A binder for this site on L-rhamnose mutarotase, from Gammaproteobacteria, faces a mixed chemical problem. A short stretch of loop and helix exposes leucines among glutamates, arginines and asparagines, so greasy, charged and polar groups all lie close together.

The target sequence: MSQTQQYCLILTLRDDAELIRQYDEYHQAGNVWPEVIKNICESGILDMQIYRHGEILVLLITASELFSFENMALRDRNNPKVVEWEQLMNRFHAVDDMTTTHKKWNVAKNVFDLKQHLISKG

The starting design, a minibinder with two helices: SDEAPKALGEIAQKVIDMISDMIKEAKENGASEEVVKALKKLSSETALVFLFLFDILYEILKNQ

Predicted structure:
Amino acid sequence: MSQTQQYCLILTLRDDAELIRQYDEYHQAGNVWPEVIKNICESGILDMQIYRHGEILVLLITASELFSFENMALRDRNNPKVVEWEQLMNRFHAVDDMTTTHKKWNVAKNVFDLKQHLISKG
Amino acid sequence: SDEAPKALGEIAQKVIDMISDMIKEAKENGASEEVVKALKKLSSETALVFLFLFDILYEILKNQ
Repeated sequence: MSQTQQYCLILTLRDDAELIRQYDEYHQAGNVWPEVIKNICESGILDMQIYRHGEILVLLITASELFSFENMALRDRNNPKVVEWEQLMNRFHAVDDMTTTHKKWNVAKNVFDLKQHLISKG
Repeated sequence: SDEAPKALGEIAQKVIDMISDMIKEAKENGASEEVVKALKKLSSETALVFLFLFDILYEILKNQ
């Protein structure tokens, strides 16, 4: 059976109430482009959730053992609809003051996992 | 003028699929965890090489 991997990523949206409202709307069921959904699944992602608090996004991914961000980036680059979707999403992402580019998803460090502190008893 | 990017994408996918098959075969034949880990690393590094090649190709085509 395949083992799974879990990831948590963080991204900051522009602090603009209307842009935040539009971001939420784009991600409601039926509004995310079918080609993007298909590409996520084909990249080996088994589950994906995005939580938002104010302008902060938290992305949670459960992925197959063979998943890698590098392989997904390659698949994304070769999919014109995914490229188009990402360009659209960039308008919502905060701008990095140092580079004047849109911020990208950053992988968060796991600093605590309760399961690793428990002794399992069969 | 999209023939070269399409060909590169097709080649990249075939190579990545081949490495994935090698990982599956290695696990089925009882290869060590170190061997499996090395193959997974090869897969991700190969993807990076193709991303770099695609960036170079895009720059060439952009200047035409």

The binder has 64 residues, and every residue numbered 65 or higher below is the target's. All structures, and the effect of every substitution, are computed rather than measured.

## Trial 1: p.Leu51Phe

What does an aromatic ring do at position 51? On the binder's second helix, Leu51 packs against the target's Ala73, Leu74 and Arg77.

Prediction: The substitution is severely damaging. No reliable binding pose emerges, perhaps because a rigid ring cannot fit where leucine nestles among three residues.

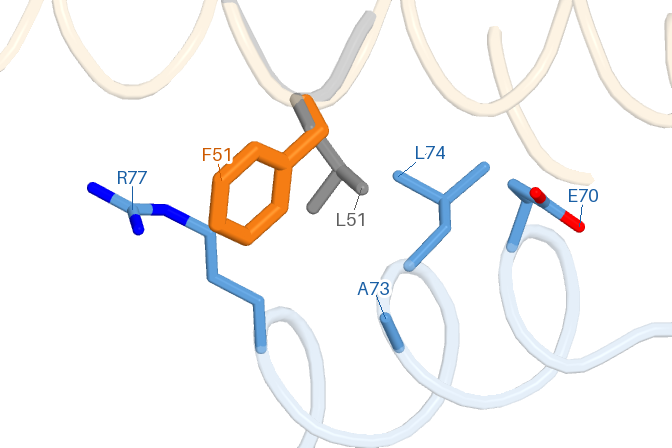
p.Leu51Phe with Glu70, Ala73, Leu74 and Arg77, showing the old side chain in gray, the new in orange and target residues in blue. Only one of the repeated predictions is pictured each time, with dashes for its possible hydrogen bonds; the text follows the consensus of the predictions, so the two can differ.

## Trial 2: p.Phe50Arg

How does arginine fare one position earlier? The binder's Phe50 rests on the target's Leu74.

Prediction: Computed binding drops sharply. The variant has no convincing placement, and a charged group is probably a poor cover for leucine.

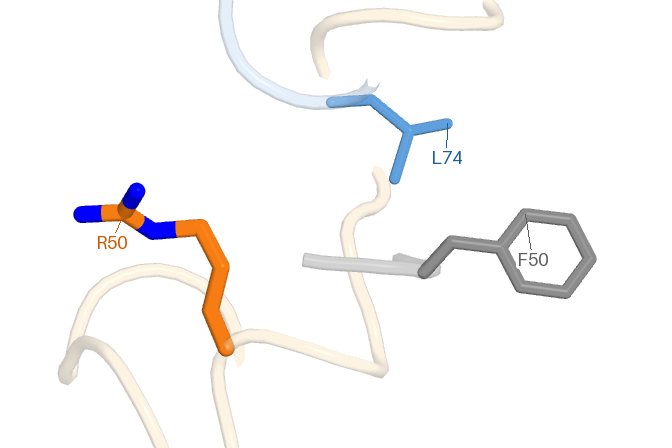
p.Phe50Arg beside Leu74, overlaid on the earlier pose.

## Trial 3: p.Phe50Glu

What about the opposite charge? Glutamate now replaces the Phe50 ring that contacts Leu74.

Prediction: This too is a far poorer predicted binder, with no dependable pose. Both charges fare badly, which suggests that nonpolar packing is what matters here.

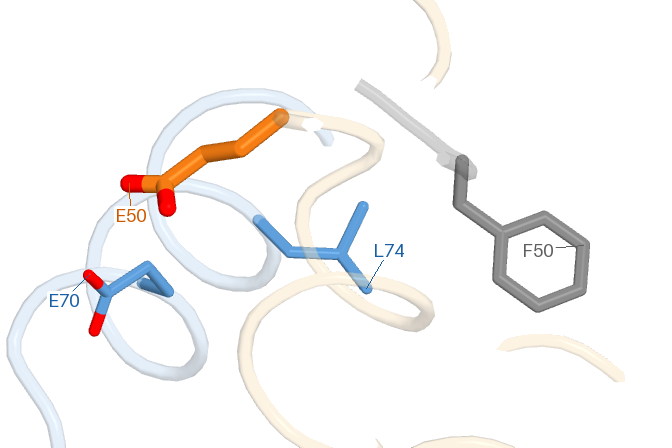
p.Phe50Glu with Glu70 and Leu74, overlaid on the earlier pose.

## Trial 4: p.Phe54Leu

How does leucine compare with a ring at position 54? Phe54, further along the second helix, lies against Arg77.

Prediction: The substitution is advantageous, and this variant becomes the current lead. Leu54 still packs on Arg77, and the backbone of the binder's Gly9 gains a hydrogen bond to Asn78. The smaller side chain may let the helices settle differently.

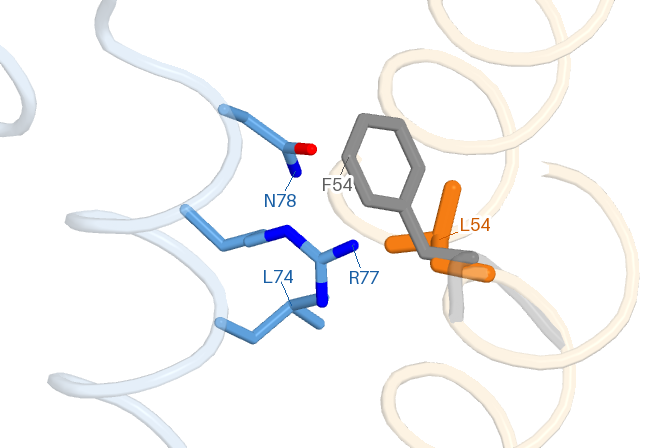
p.Phe54Leu with Leu74, Arg77 and Asn78.

## Trial 5: p.Ala47Val

What happens when position 47 grows by two methyl groups? Ala47, on the second helix, touches Glu70, Asn71 and Leu74.

Prediction: The variant binds much worse than the current lead. Its placement becomes uncertain, possibly because alanine already fills the available space.

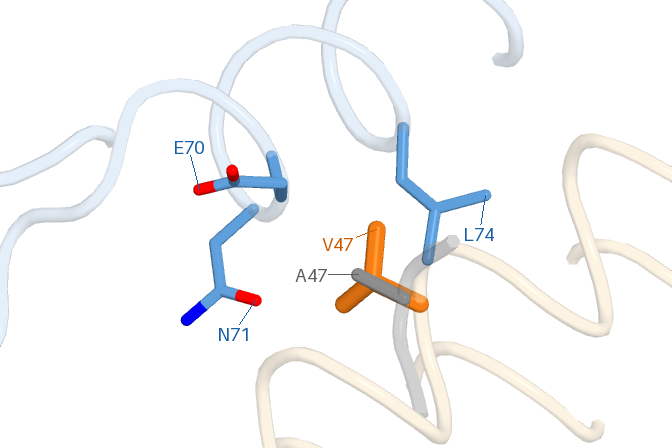
p.Ala47Val with Glu70, Asn71 and Leu74, overlaid on the earlier pose.

## Trial 6: p.Phe50Arg

How does Arg50 behave with Leu54 in place? It again replaces the phenylalanine that covers Leu74.

Prediction: Computed binding falls steeply, and no clear pose forms. The apparent need for a nonpolar partner for Leu74 holds in both backgrounds.

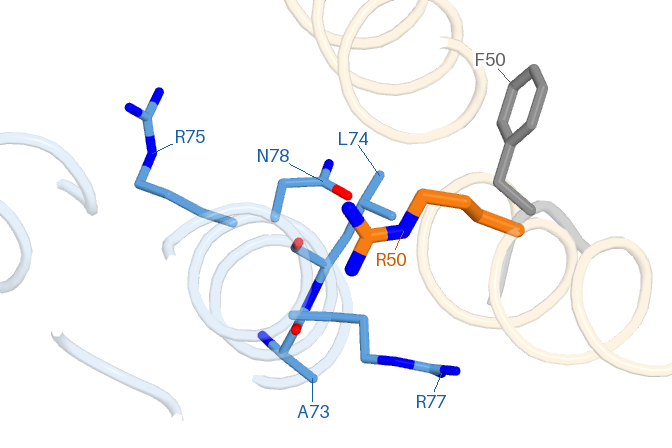
p.Phe50Arg with Ala73, Leu74, Arg75, Arg77 and Asn78, overlaid on the earlier pose.

## Trial 7: p.Ala47His

What does a polar ring do at position 47? Histidine replaces the alanine methyl that meets Glu70, Asn71 and Leu74.

Prediction: The change is highly damaging and leaves no trustworthy pose. Valine and histidine differ chemically but are both larger than alanine, so crowding is the likely cause.

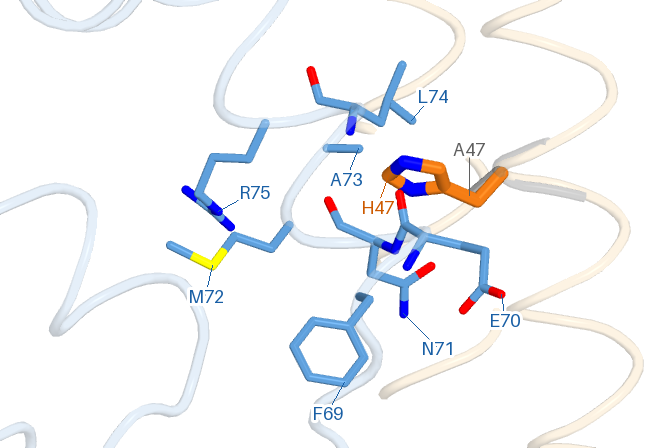
p.Ala47His with target residues including Glu70, Asn71 and Leu74, overlaid on the earlier pose.

## Trial 8: p.Phe52Tyr

Does a hydroxyl at position 52 matter? Phe52, on the second helix, has no consistent contact with the target.

Prediction: The substitution is tolerated, and the current lead stays. Tyr52 makes no lasting contact either, which may explain the indifference, although Leu54 loses its packing on Arg77.

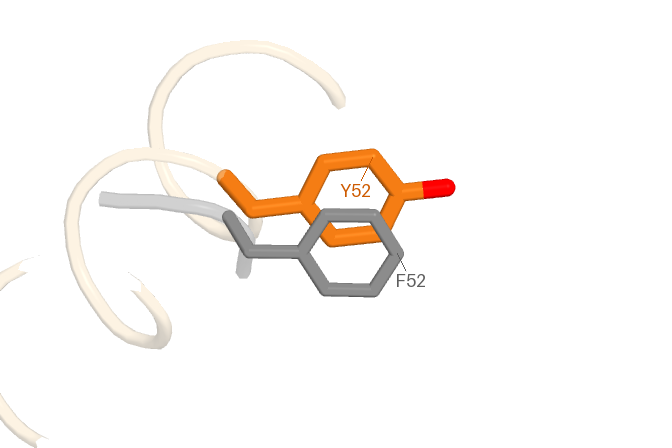
p.Phe52Tyr, with no target residue near enough to draw.

## Trial 9: p.Ser43Thr

How does threonine compare with serine? Ser43, on the second helix, forms a hydrogen bond with Asn71.

Prediction: This variant is expected to bind far worse. No reliable pose remains. Threonine keeps the hydroxyl, so its added methyl may crowd the site or turn that hydroxyl away.

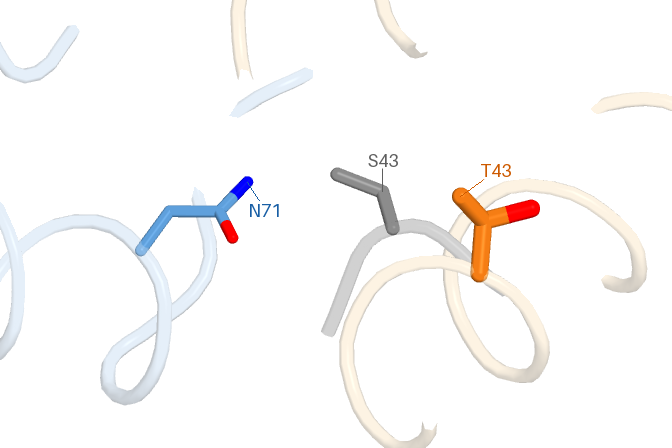
p.Ser43Thr beside Asn71, overlaid on the earlier pose.

## Trial 10: p.Ile16Val

What follows from trimming one carbon on the first helix? In the current lead, Ile16 only grazes Asn71 and Leu74.

Prediction: Computed binding is about level, and valine is not kept. Val16 packs on Leu74 and the binder's Asp17 gains a salt bridge to Arg75, while Phe50 loses contact with Leu74. These shifts may cancel out.

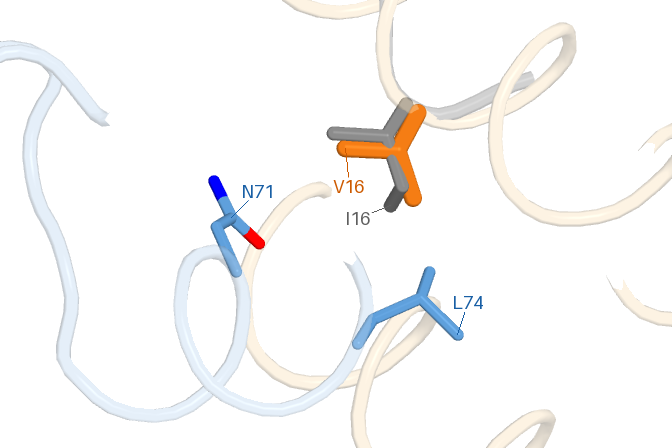
p.Ile16Val with Asn71 and Leu74.

## Trial 11: p.Asp55Leu

What if a nonpolar side chain takes position 55? Asp55, on the second helix, forms a salt bridge with Arg77.

Prediction: The substitution is expected to reduce affinity greatly. The binder finds no settled position. Leucine cannot pair with arginine's charge, so the salt bridge looks like an anchor.

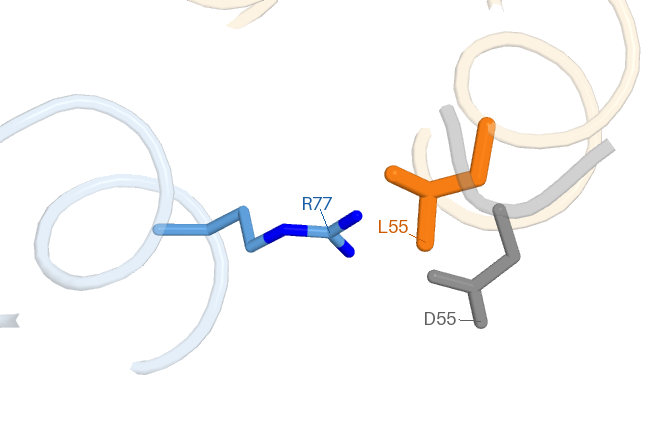
p.Asp55Leu beside Arg77, overlaid on the earlier pose.

## Trial 12: p.Ala12Gly

What does removing a methyl group do? Ala12, on the first helix, packs against Leu74.

Prediction: Computed binding goes up, and Gly12 joins Leu54 in the current lead. Glycine only brushes Leu74, so the contacts do not explain the gain, particularly as glycine usually destabilizes helices.

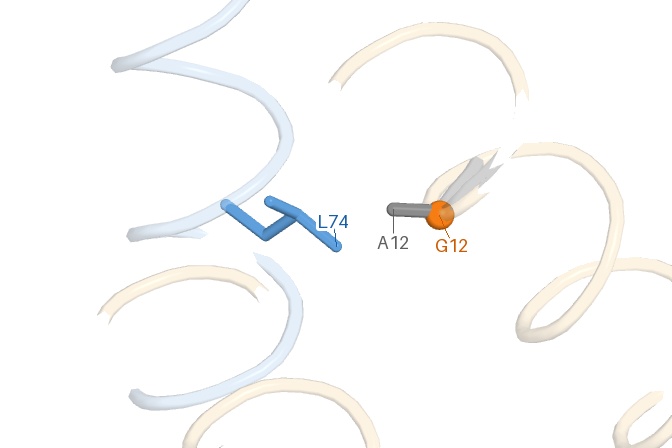
p.Ala12Gly beside Leu74.

## Trial 13: p.Gln13Ile

How does a branched hydrocarbon compare with an amide next door? The binder's Gln13 leans on Arg75.

Prediction: The variant binds better and takes over as the current lead. Ile13 packs against Leu74, Arg75 and Asn78, while the Gly9 hydrogen bond to Asn78 disappears. The broader packing plausibly outweighs that loss.

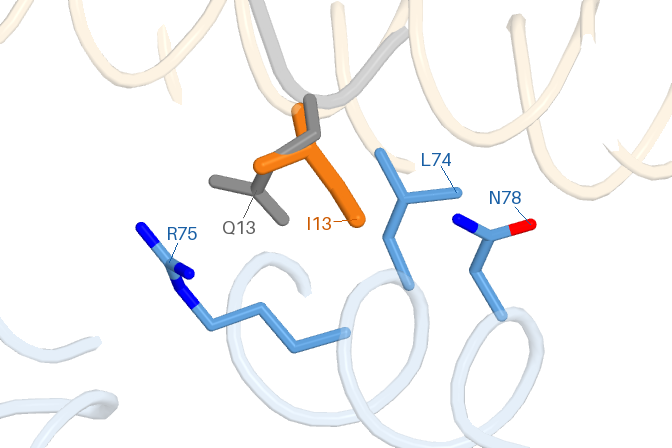
p.Gln13Ile with Leu74, Arg75 and Asn78.

## Trial 14: p.Lys27Arg

Does the kind of positive charge matter? Lys27, on the first helix, forms a salt bridge with Glu65 in the target's loop.

Prediction: The swap is tolerated but not carried forward. Arg27 keeps the bridge, and the binder's Ser20 gains contact with Leu66. Either basic residue seems to serve.

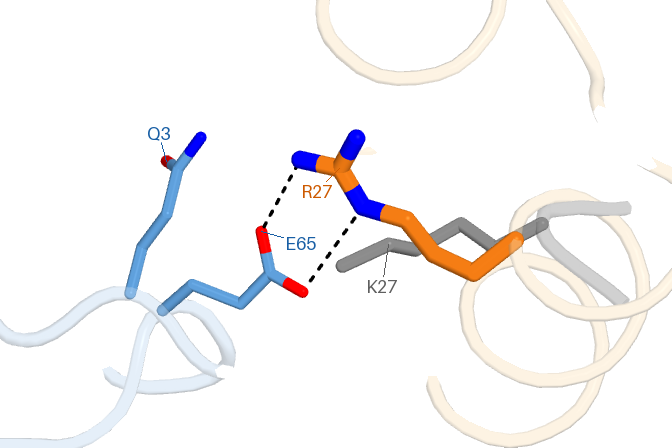
p.Lys27Arg with the target's Gln3 and Glu65.

## Trial 15: p.Val15Ala

What does a smaller residue do at position 15? Val15, on the first helix, makes no persistent target contact.

Prediction: Computed binding hardly moves, so the current lead stands. Ala15 also stays clear of the target, probably leaving the interface little to respond to.

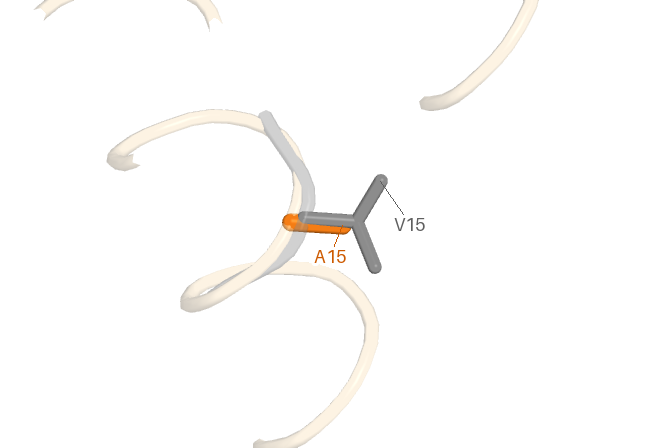
p.Val15Ala, with no target residue in drawing range.

## Trial 16: p.Leu48Phe

How does a ring fare at position 48? Leu48, on the second helix, packs against Glu70.

Prediction: The variant is a poorer binder than the current lead. Phe48 scarcely reaches Glu70, and Ala47 loses its packing on Leu74, although the Leu51 backbone gains a hydrogen bond to Arg77. The ring may nudge the helix out of its close fit.

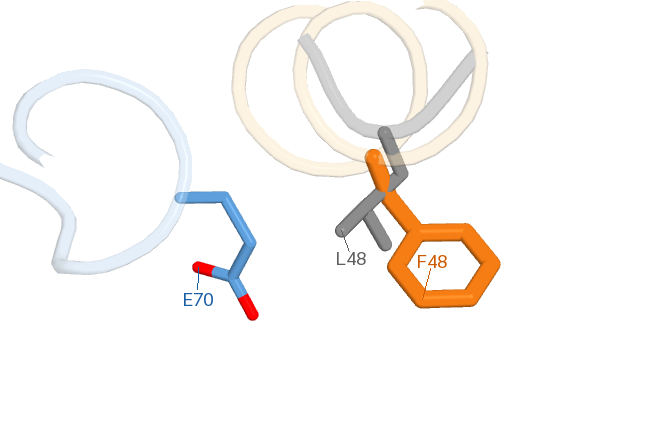
p.Leu48Phe beside Glu70.

## Trial 17: p.Tyr58Glu

How does an acid compare with a ring beside arginine? Tyr58, near the end of the second helix, packs on Arg77.

Prediction: The substitution is neutral, and tyrosine stays. Glu58 forms a salt bridge with Arg77, apparently trading one useful interaction for another of similar worth.

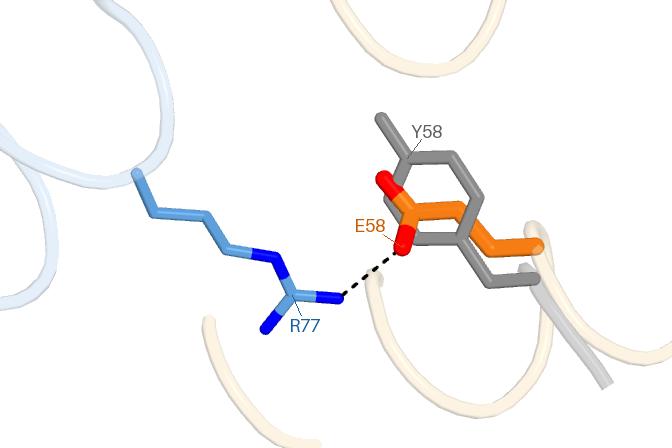
p.Tyr58Glu beside Arg77.

## Trial 18: p.Lys24Ile

What happens when position 24 loses its charge? Lys24, on the first helix, rests against Leu66.

Prediction: Expected affinity is essentially unchanged, and the current lead is retained. Ile24 also packs on Leu66, suggesting that lysine's carbon chain already does the job.

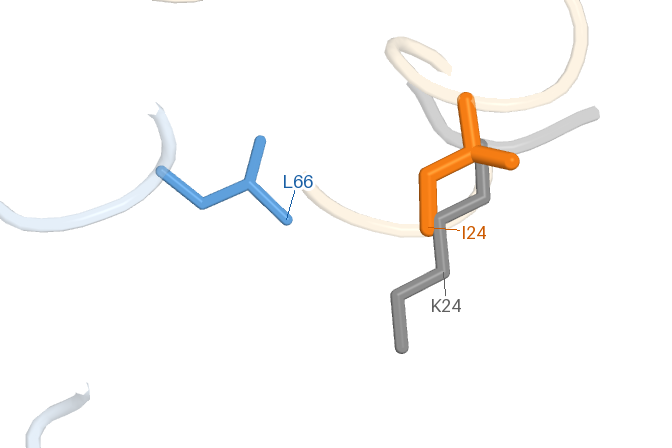
p.Lys24Ile beside Leu66.

## What the target wants

The best design overall carries p.Ala12Gly, p.Gln13Ile and p.Phe54Leu. It has a confidently modelled interface and is predicted to bind far better than the starting design.

Its sequence: SDEAPKALGEIGIKVIDMISDMIKEAKENGASEEVVKALKKLSSETALVFLFLLDILYEILKNQ

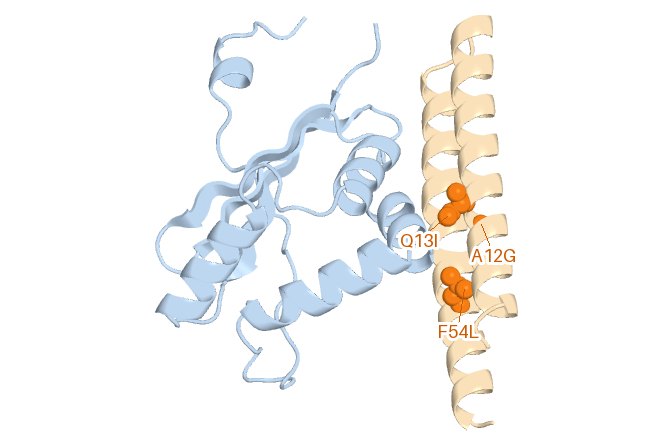
The final complex, with the target in pale blue, the binder in pale orange and side chains that differ from the start as orange spheres.

The predictions favor closely fitted nonpolar cover for the target's Leu74, supplied by the binder's Ile13, Ala47, Phe50 and Leu51. Small residues suit the tight spots: alanine at 47, and serine at 43 for its hydrogen bond to Asn71. Glycine is preferred to alanine at 12, for reasons the contacts leave open.

Around that core, the predictions favor complementary charges. The target's Arg77 wants an acid at 55, flanked by leucine at 54 and either tyrosine or glutamate at 58. Glu65 pairs with Lys40 and with lysine or arginine at 27, while Arg75 pairs with Asp17, though positions 17 and 40 were never varied. Leu66 meets Ile23 and accepts lysine or isoleucine at 24.

The changes to avoid, on these predictions, are charge at 50, loss of the acid at 55, extra bulk at 43 or 47, and phenylalanine in place of leucine at 48 or 51.